# A nanobody against a basic surface of a DUF4442 protein

An arginine projecting from a strand marked the site on the target, a DUF4442 domain-containing protein from Actinomycetes. All structures and binding outcomes were computed, and none was measured.

Target sequence: MAATVPMAATLSIEFLETTAEHAVARLPDRPAYHNHVGGPHAGAMFTLAETASGAVVLAAFADRLSQAVPLAVRAEIGYRKLAMGPVTATARLGRPAADVIAELDRGERPEFPVTVAIRREDGAVTGEMSIVWTLRPNG

Starting nanobody: EVKLVESGGGLVQPGGSLRLSCAASGSISSFSYVGWYRQTPGKQRDLVADIDGDGYPYYGDSVKGRFTISRDNTKNTVYLQMNSLKPEDTAVYYCYGDKRIFDDYWGQGTQVTVSS

Predicted starting complex, target first:
């Protein structure tokens, strides 16, 4: 995952768990990513969440990647509590993968949401993303 | 204003079970996340489990597989079923609710003691 996503490698994002249903990724605590109060910059948190969402999409639709390209369509992120230290993102599909695959196999261009919670070390949710992906058929 | 009241704490032997309840004085459906934290003396409160508005649970690593969180929106109550309890689970357990805009709601806590 990190080797195939240069931005994730640049931020030293760690992929802790990836399954067809969810993905877990971690942004380490680095001064280079800090905002004005010493926590992770909001943009680094966005990148972490988007990266985790991409991981679950790639895992869930692995058997269709020769036939379609996963693409992010739109995202919303809310920053909740002050984030300090390393943060961990957990992304999950918002629709059953089988339903999305059925739409793709019918020749449609499905859209599906992925939800991501960003948590600091004590477990508190510091951010939340809703991001919509599509599977664009190859030619 | 929502008030959270815990019950079900107590003394239990290792390997035993307890069920914690958290009764809310208002609508629990208004929380983005509701659940349980615990605290031992001299340490920060750490998440035990929470459950979001879609009913999706999240567990801390030390309790995964042993604890189960659930919610009953008609009774405005959150439950924590604690199985296979260990001495390390000894702590004050706090019911916790989190709304979208930096609002934290905390119960007063209930003591769980796991000791032979």
């Amino acid at each position: 995952m990190a080797a195939t996503v240069p931005m994730a490698a640049t931020l030293s994002i760690e992929f802790l768990e990836t399954t067809a249903e969810h993905a877990v990724a971690r942004l380490p605590d680095r001064p280079a990513y800090h905002n004005h109060v010493g926590g992770p910059h909001a943009g680094a948190m966005f990148t972490l969440a988007e990266t985790a969402s991409g991981a679950v999409v790639l895992a869930a639709f692995a058997d269709r990647l020769s036939q379609a390209v996963p693409l992010a369509v739109r995202a919303e992120i809310g920053y909740r509590k002050l984030a300090m230290g390393p943060v961990t993102a957990t992304a999950r599909l918002g629709r059953p993968a089988a339903d999305v695959i059925a739409e793709l196999d019918r020749g449609e261009r499905p859209e599906f949401p992925v939800t991501v919670a960003i948590r600091r070390e004590d477990g508190a949710v510091t951010g939340e993303m809703s991001i919509v992906w599509t599977l664009r058929p190859n030619g | 204003e929502v008030k959270l009241v815990e019950s079900g704490g107590g003394l239990v032997q290792p390997g035993g079970s307890l069920r914690l309840s958290c009764a809310a004085s208002g609508s629990i459906s208004s929380f983005s996340y509701v659940g349980w934290y615990r605290q031992t003396p001299g340490k920060q409160r750490d998440l035990v489990a929470d459950i979001d508005g879609d009913g999706y649970p999240y567990y801390g690593d030390s309790v995964k597989g042993r604890f189960t969180i659930s919610r009953d929106n008609t009774k405005n109550t959150v439950y924590l079923q604690m199985n296979s309890l260990k001495p390390e689970d000894t702590a004050v357990y706090y019911c916790y609710g989190d709304k979208r805009i930096f609002d934290d709601y905390w119960g007063q806590g209930t003591q769980v003691t796991v000791s032979s």

Residues were numbered sequentially along each chain, without an antibody scheme. That arginine, target Arg119, formed a salt bridge with binder Asp50 and lay against binder Tyr58. Target Arg92 also met the binder's CDR2 loop, while target Arg80 and Lys81 faced CDR3, with CDR1 reaching Arg80 too. Each trial edited the running best, initially the starting nanobody.

## Binder position 50 and target Arg119

Trial 1 changed aspartate 50 to tyrosine and aspartate 54 to glutamate, and predicted affinity was far lower. The aspartates had formed salt bridges with target Arg119 and Arg92, respectively. The variant could not be placed reliably, perhaps because position 50 had traded its charge for bulk.

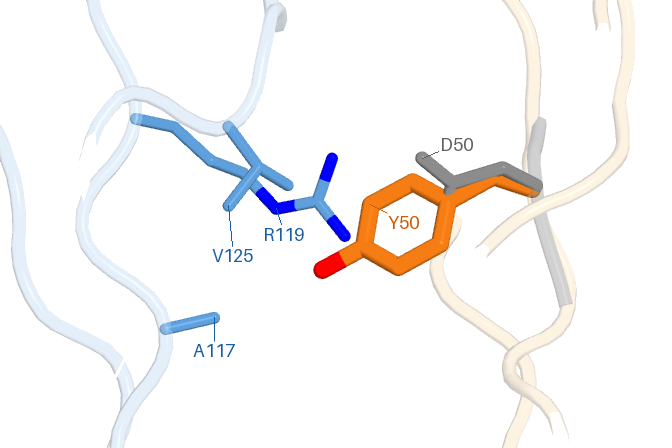
Aspartate 50 to tyrosine, overlaid on the earlier pose, with the old side chain gray, the new one orange and target Ala117, Arg119 and Val125 blue. The close-ups each come from a single predicted structure, whose polar contacts are dashed; the text goes by what most predictions agree on, which may be fewer bonds.

In trial 2, serine 32 to glutamate with aspartate 50 to tryptophan scored far below the running best. Ser32 had hydrogen-bonded to target Arg80, and tryptophan offered no charge to pair with target Arg119. No dependable complex emerged to show new contacts.

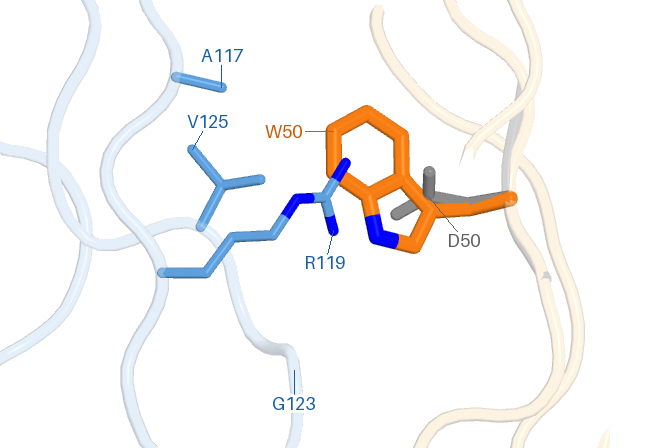
Aspartate 50 to tryptophan, overlaid near target Arg119, Gly123 and Val125.

Trial 3 combined serine 32 to threonine, aspartate 50 to isoleucine and aspartate 98 to asparagine, and was strongly disfavored. Its placement was uncertain, but it had removed acids paired with target Arg119, Arg80 and Lys81, a likely cost on this basic surface.

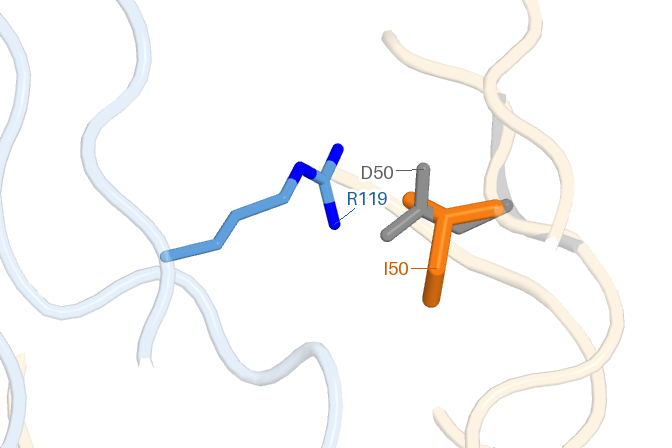
Aspartate 50 to isoleucine, overlaid beside target Arg119.

## The target loop at Arg80 and Lys81

Trial 4 combined serine 32 to aspartate, aspartate 98 to glutamate and arginine 100 to glycine, and was favored by the calculation. Asp32 packed against target Arg80 and made a salt bridge where serine had made a hydrogen bond. Glu98 kept the bridge to Arg80 but lost the one to target Lys81. Arg100 had only grazed Arg80, whereas Gly100 hydrogen-bonded to it through the backbone.

Better charge matching plausibly outweighed the loss of hydrogen bonds from binder Tyr96 and Lys99 to this loop. All three edits entered the running best.

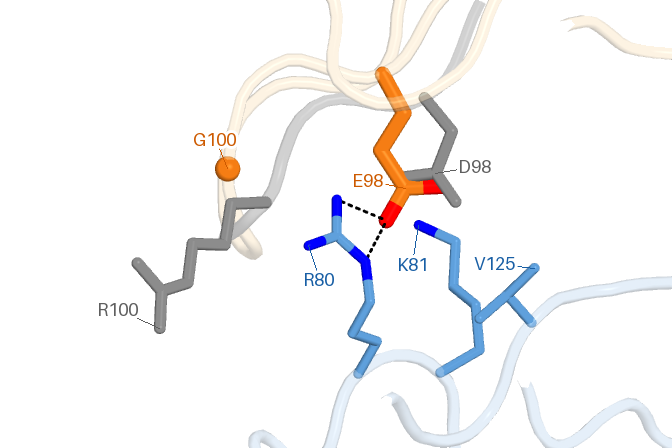
Aspartate 98 to glutamate and arginine 100 to glycine, with target Arg80 and Lys81.

With tyrosine 58 to glycine and glutamate 98 to glutamine, trial 5 scored far below the running best. Glycine gave up the packing against target Arg119, and glutamine reduced the salt bridge with target Arg80 to a hydrogen bond. Binder Tyr33 also lost contact with Arg80. Either edit could have been responsible.

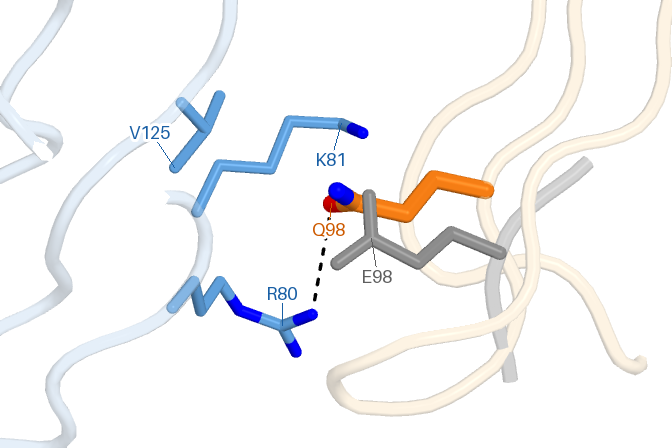
Glutamate 98 to glutamine, with target Arg80, Lys81 and Val125.

## Side chains against the target arginines

Trial 6 changed tyrosine 56 to tryptophan and tyrosine 58 to tryptophan, and predicted affinity was much lower. The rings still lay against target Arg92 and Arg119, and Trp58 also reached target Gly123. However, binder Leu47 lost its backbone hydrogen bond with target Asp122, and binder Tyr33 left target Arg80, suggesting that the larger rings shifted the nanobody.

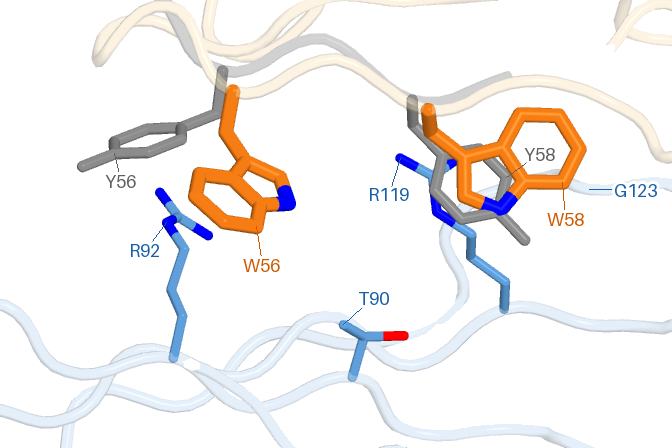
Tyrosine 56 to tryptophan and tyrosine 58 to tryptophan, with target Arg92, Arg119 and Gly123.

Tyrosine 33 to isoleucine with tyrosine 58 to lysine, trial 7, was strongly disfavored. Tyr33 had packed against target Arg80 and Val125 and hydrogen-bonded to target Glu128. The variant had no reliable placement, possibly because isoleucine lacked the hydroxyl and lysine brought positive charge toward target Arg119.

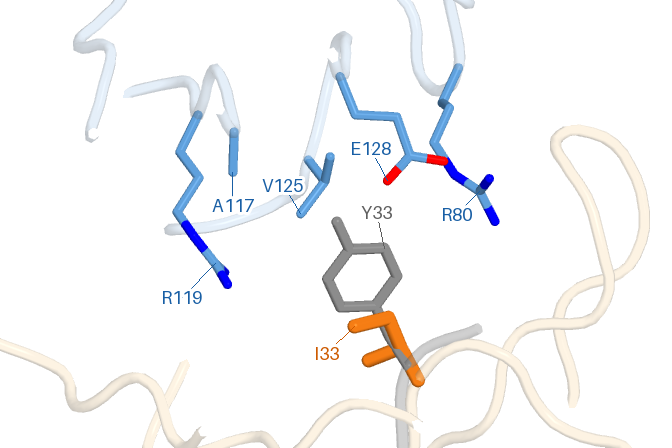
Tyrosine 33 to isoleucine, overlaid near target Arg80, Val125 and Glu128.

Trial 8 changed tyrosine 58 to phenylalanine and isoleucine 101 to proline, and predicted affinity was higher. Phe58 stayed against target Arg119 without the hydroxyl. Pro101 kept isoleucine's packing against target Arg80 and added a backbone hydrogen bond to target Lys81, although Arg80 lost its packing with binder Tyr33 and its hydrogen bond with binder Gly100. Proline may have steadied CDR3, but neither edit was tested alone. Both were carried forward.

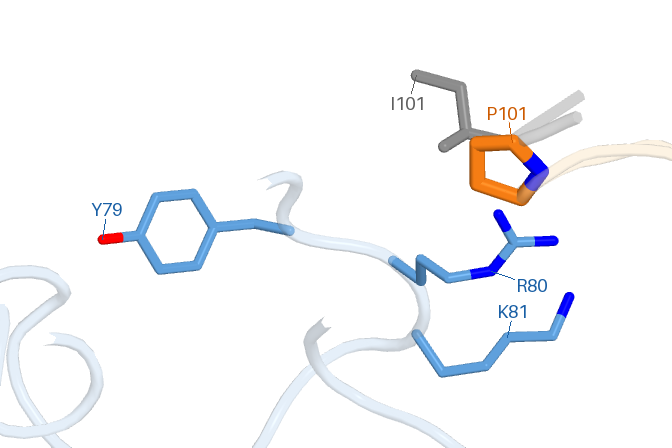
Isoleucine 101 to proline, with target Tyr79, Arg80 and Lys81.

In trial 9, tyrosine 56 to arginine with tyrosine 96 to glycine scored far below the running best. Arg56 remained against target Arg92 and gained a hydrogen bond to target Thr115, but binder Asp52 and Asp54 lost their salt bridges to Arg92. The new positive charge may have competed for those acids. Gly96 gave up a marginal contact with target Lys81, which also lost its bond to binder Pro101.

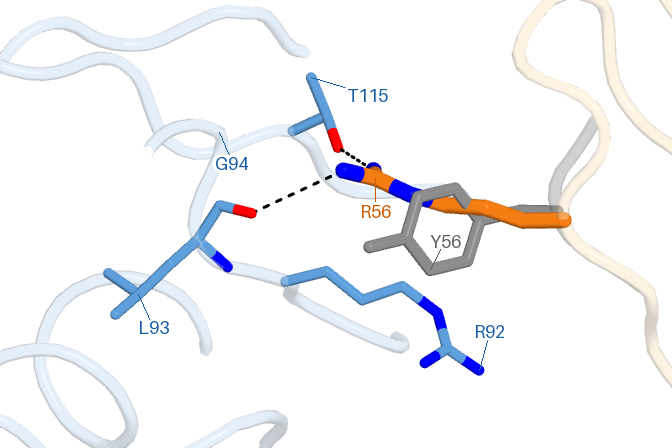
Tyrosine 56 to arginine, with target Arg92 and Thr115.

Trial 10 paired phenylalanine 58 to leucine with phenylalanine 102 to tyrosine and was heavily disfavored. Leu58 still packed against target Arg119, and Tyr102 hydrogen-bonded to the backbone of target Arg80, whereas Phe102 had only brushed target Lys81. These contacts did not explain the drop.

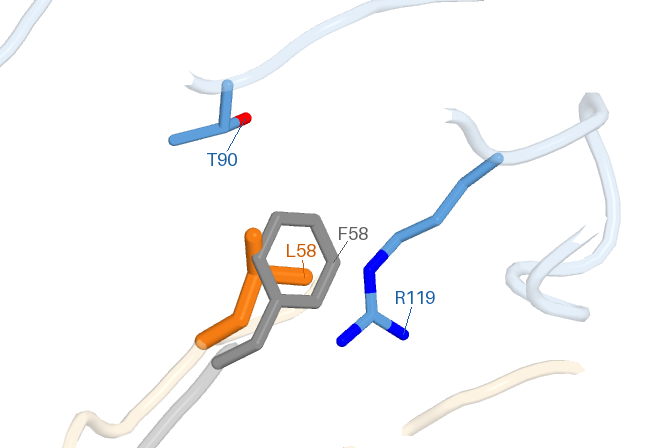
Phenylalanine 58 to leucine, with target Thr90 and Arg119.

## The acids of CDR1 and CDR2

For aspartate 50 to arginine with aspartate 54 to threonine, trial 11, predicted affinity was far lower. Target Arg119 and Arg92 each lost an acidic partner, and Arg119 would have faced a like charge. Repulsion was plausible, although the complex could not be modelled with confidence.

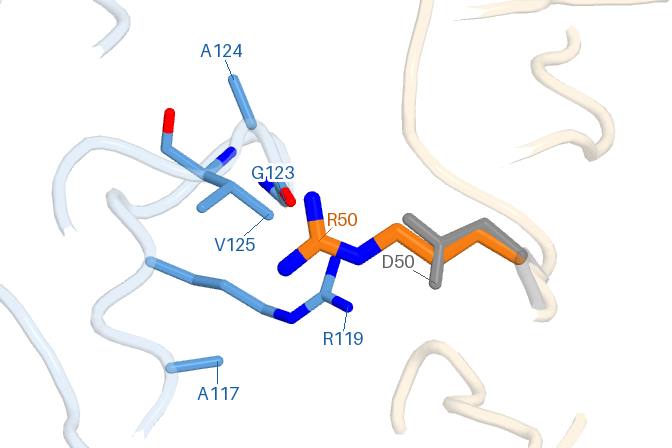
Aspartate 50 to arginine, overlaid near target Arg119, Gly123 and Val125.

Trial 12 changed aspartate 32 to glycine, tyrosine 33 to methionine and aspartate 50 to asparagine, and scored far below the running best. The old side chains had bonded to target Arg80, Glu128 and Arg119, respectively, and the new arrangement was unresolved. Asparagine preserved aspartate's size without its charge, but the accompanying edits obscured its effect.

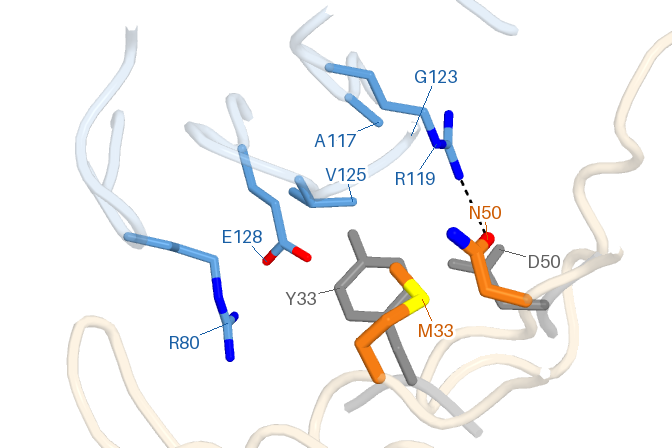
Tyrosine 33 to methionine and aspartate 50 to asparagine, with target Arg119, Val125 and Glu128.

## Aromatic positions over the target strands

In trial 13, phenylalanine 58 to leucine with phenylalanine 102 to leucine was strongly disfavored. Leu58 again kept contact with target Arg119, while Leu102 lost a faint contact with target Lys81. The edit shared with trial 10 suggested that a flat ring suited arginine's planar, charged group better than a branched chain did, although both trials also replaced Phe102.

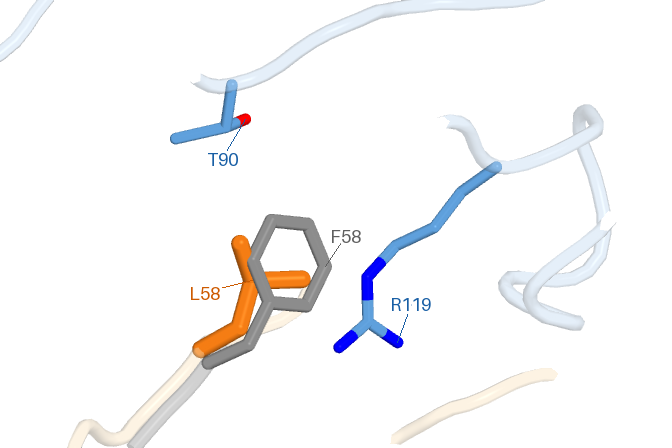
Phenylalanine 58 to leucine, beside target Thr90 and Arg119.

Trial 14 combined tyrosine 56 to histidine, phenylalanine 58 to aspartate and glycine 100 to valine, and predicted affinity was much lower. No trustworthy placement was found. The rings against target Arg92 and Arg119 had been shrunk and removed, respectively, and valine may have constrained the backbone near target Arg80.

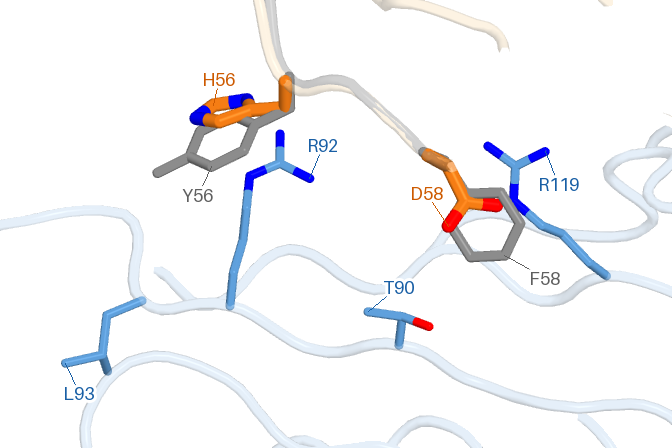
Phenylalanine 58 to aspartate and tyrosine 56 to histidine, overlaid near target Arg92 and Arg119.

Tyrosine 33 to histidine with phenylalanine 58 to alanine, trial 15, scored far below the running best. His33 kept the packing against target Val125 and the hydrogen bond to target Glu128, though it no longer packed against the latter. Ala58 scarcely reached target Arg119, making the missing phenyl ring a likely contributor.

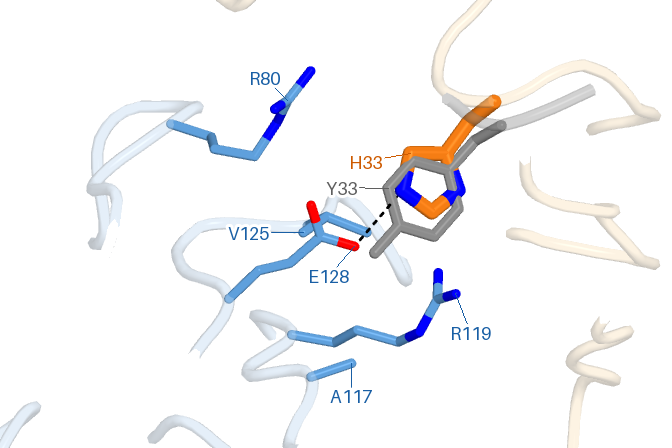
Tyrosine 33 to histidine, with target Val125 and Glu128.

Trial 16 changed tyrosine 56 to leucine, phenylalanine 58 to tyrosine and glycine 100 to serine, and the calculation strongly disfavored it. Leu56 largely withdrew from target Arg92, Tyr58 stayed against target Arg119, and Ser100, like glycine, only grazed target Arg80. Binder Phe102 gained packing and a backbone hydrogen bond with Arg80, while target Lys81 bonded to binder Tyr96 instead of Pro101. Since earlier running bests had carried Tyr58, the lost ring at position 56 was a plausible cause.

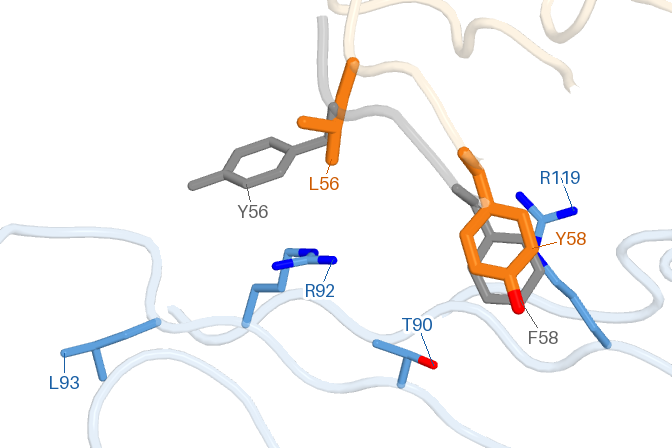
Phenylalanine 58 to tyrosine and tyrosine 56 to leucine, with target Arg92 and Arg119.

In trial 17, tyrosine 33 to histidine with glutamate 98 to tyrosine gave far lower predicted affinity. The binding geometry was uncertain. His33 had still reached target Val125 and Glu128 in trial 15, so suspicion fell on replacing the acid paired with target Arg80 by a bulky, neutral ring.

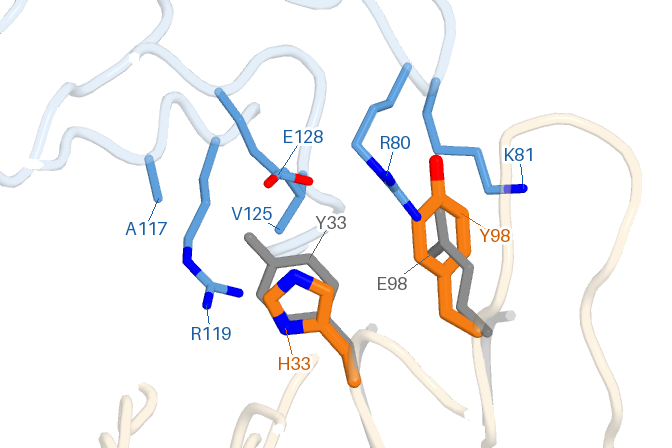
Tyrosine 33 to histidine and glutamate 98 to tyrosine, overlaid near target Arg80, Lys81 and Glu128.

## The whole interface

The best design overall came from trial 8 and carried Asp32, Phe58, Glu98, Gly100 and Pro101. It scored far above the start, and its interface was predicted with moderate confidence.

Final nanobody: EVKLVESGGGLVQPGGSLRLSCAASGSISSFDYVGWYRQTPGKQRDLVADIDGDGYPFYGDSVKGRFTISRDNTKNTVYLQMNSLKPEDTAVYYCYGEKGPFDDYWGQGTQVTVSS

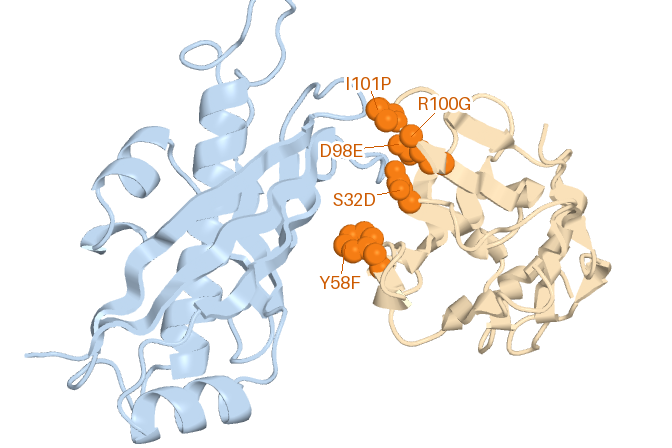
The final complex, with the target pale blue, the binder pale orange and side chains differing from the start as orange spheres.

The predictions favored binder acids facing the target's basic residues: Asp50 for Arg119, Asp52 and Asp54 for Arg92, Asp32 and Glu98 for Arg80, and Asp104 for Lys81. They also favored six-membered aromatic rings, with Tyr56 against target Arg92, Phe58 against target Arg119, and Tyr33 against target Val125 and Glu128. Backbone hydrogen bonds from binder Leu47 to target Asp122 and from binder Pro101 to target Lys81 completed the interface, with a small glycine at binder position 100.

The calculation disfavored variants that removed the acid at binder position 50 or 98, added positive charge to CDR2, or replaced those rings with smaller, aliphatic or bulkier side chains. Because edits always came in combinations, each positional preference remained an inference.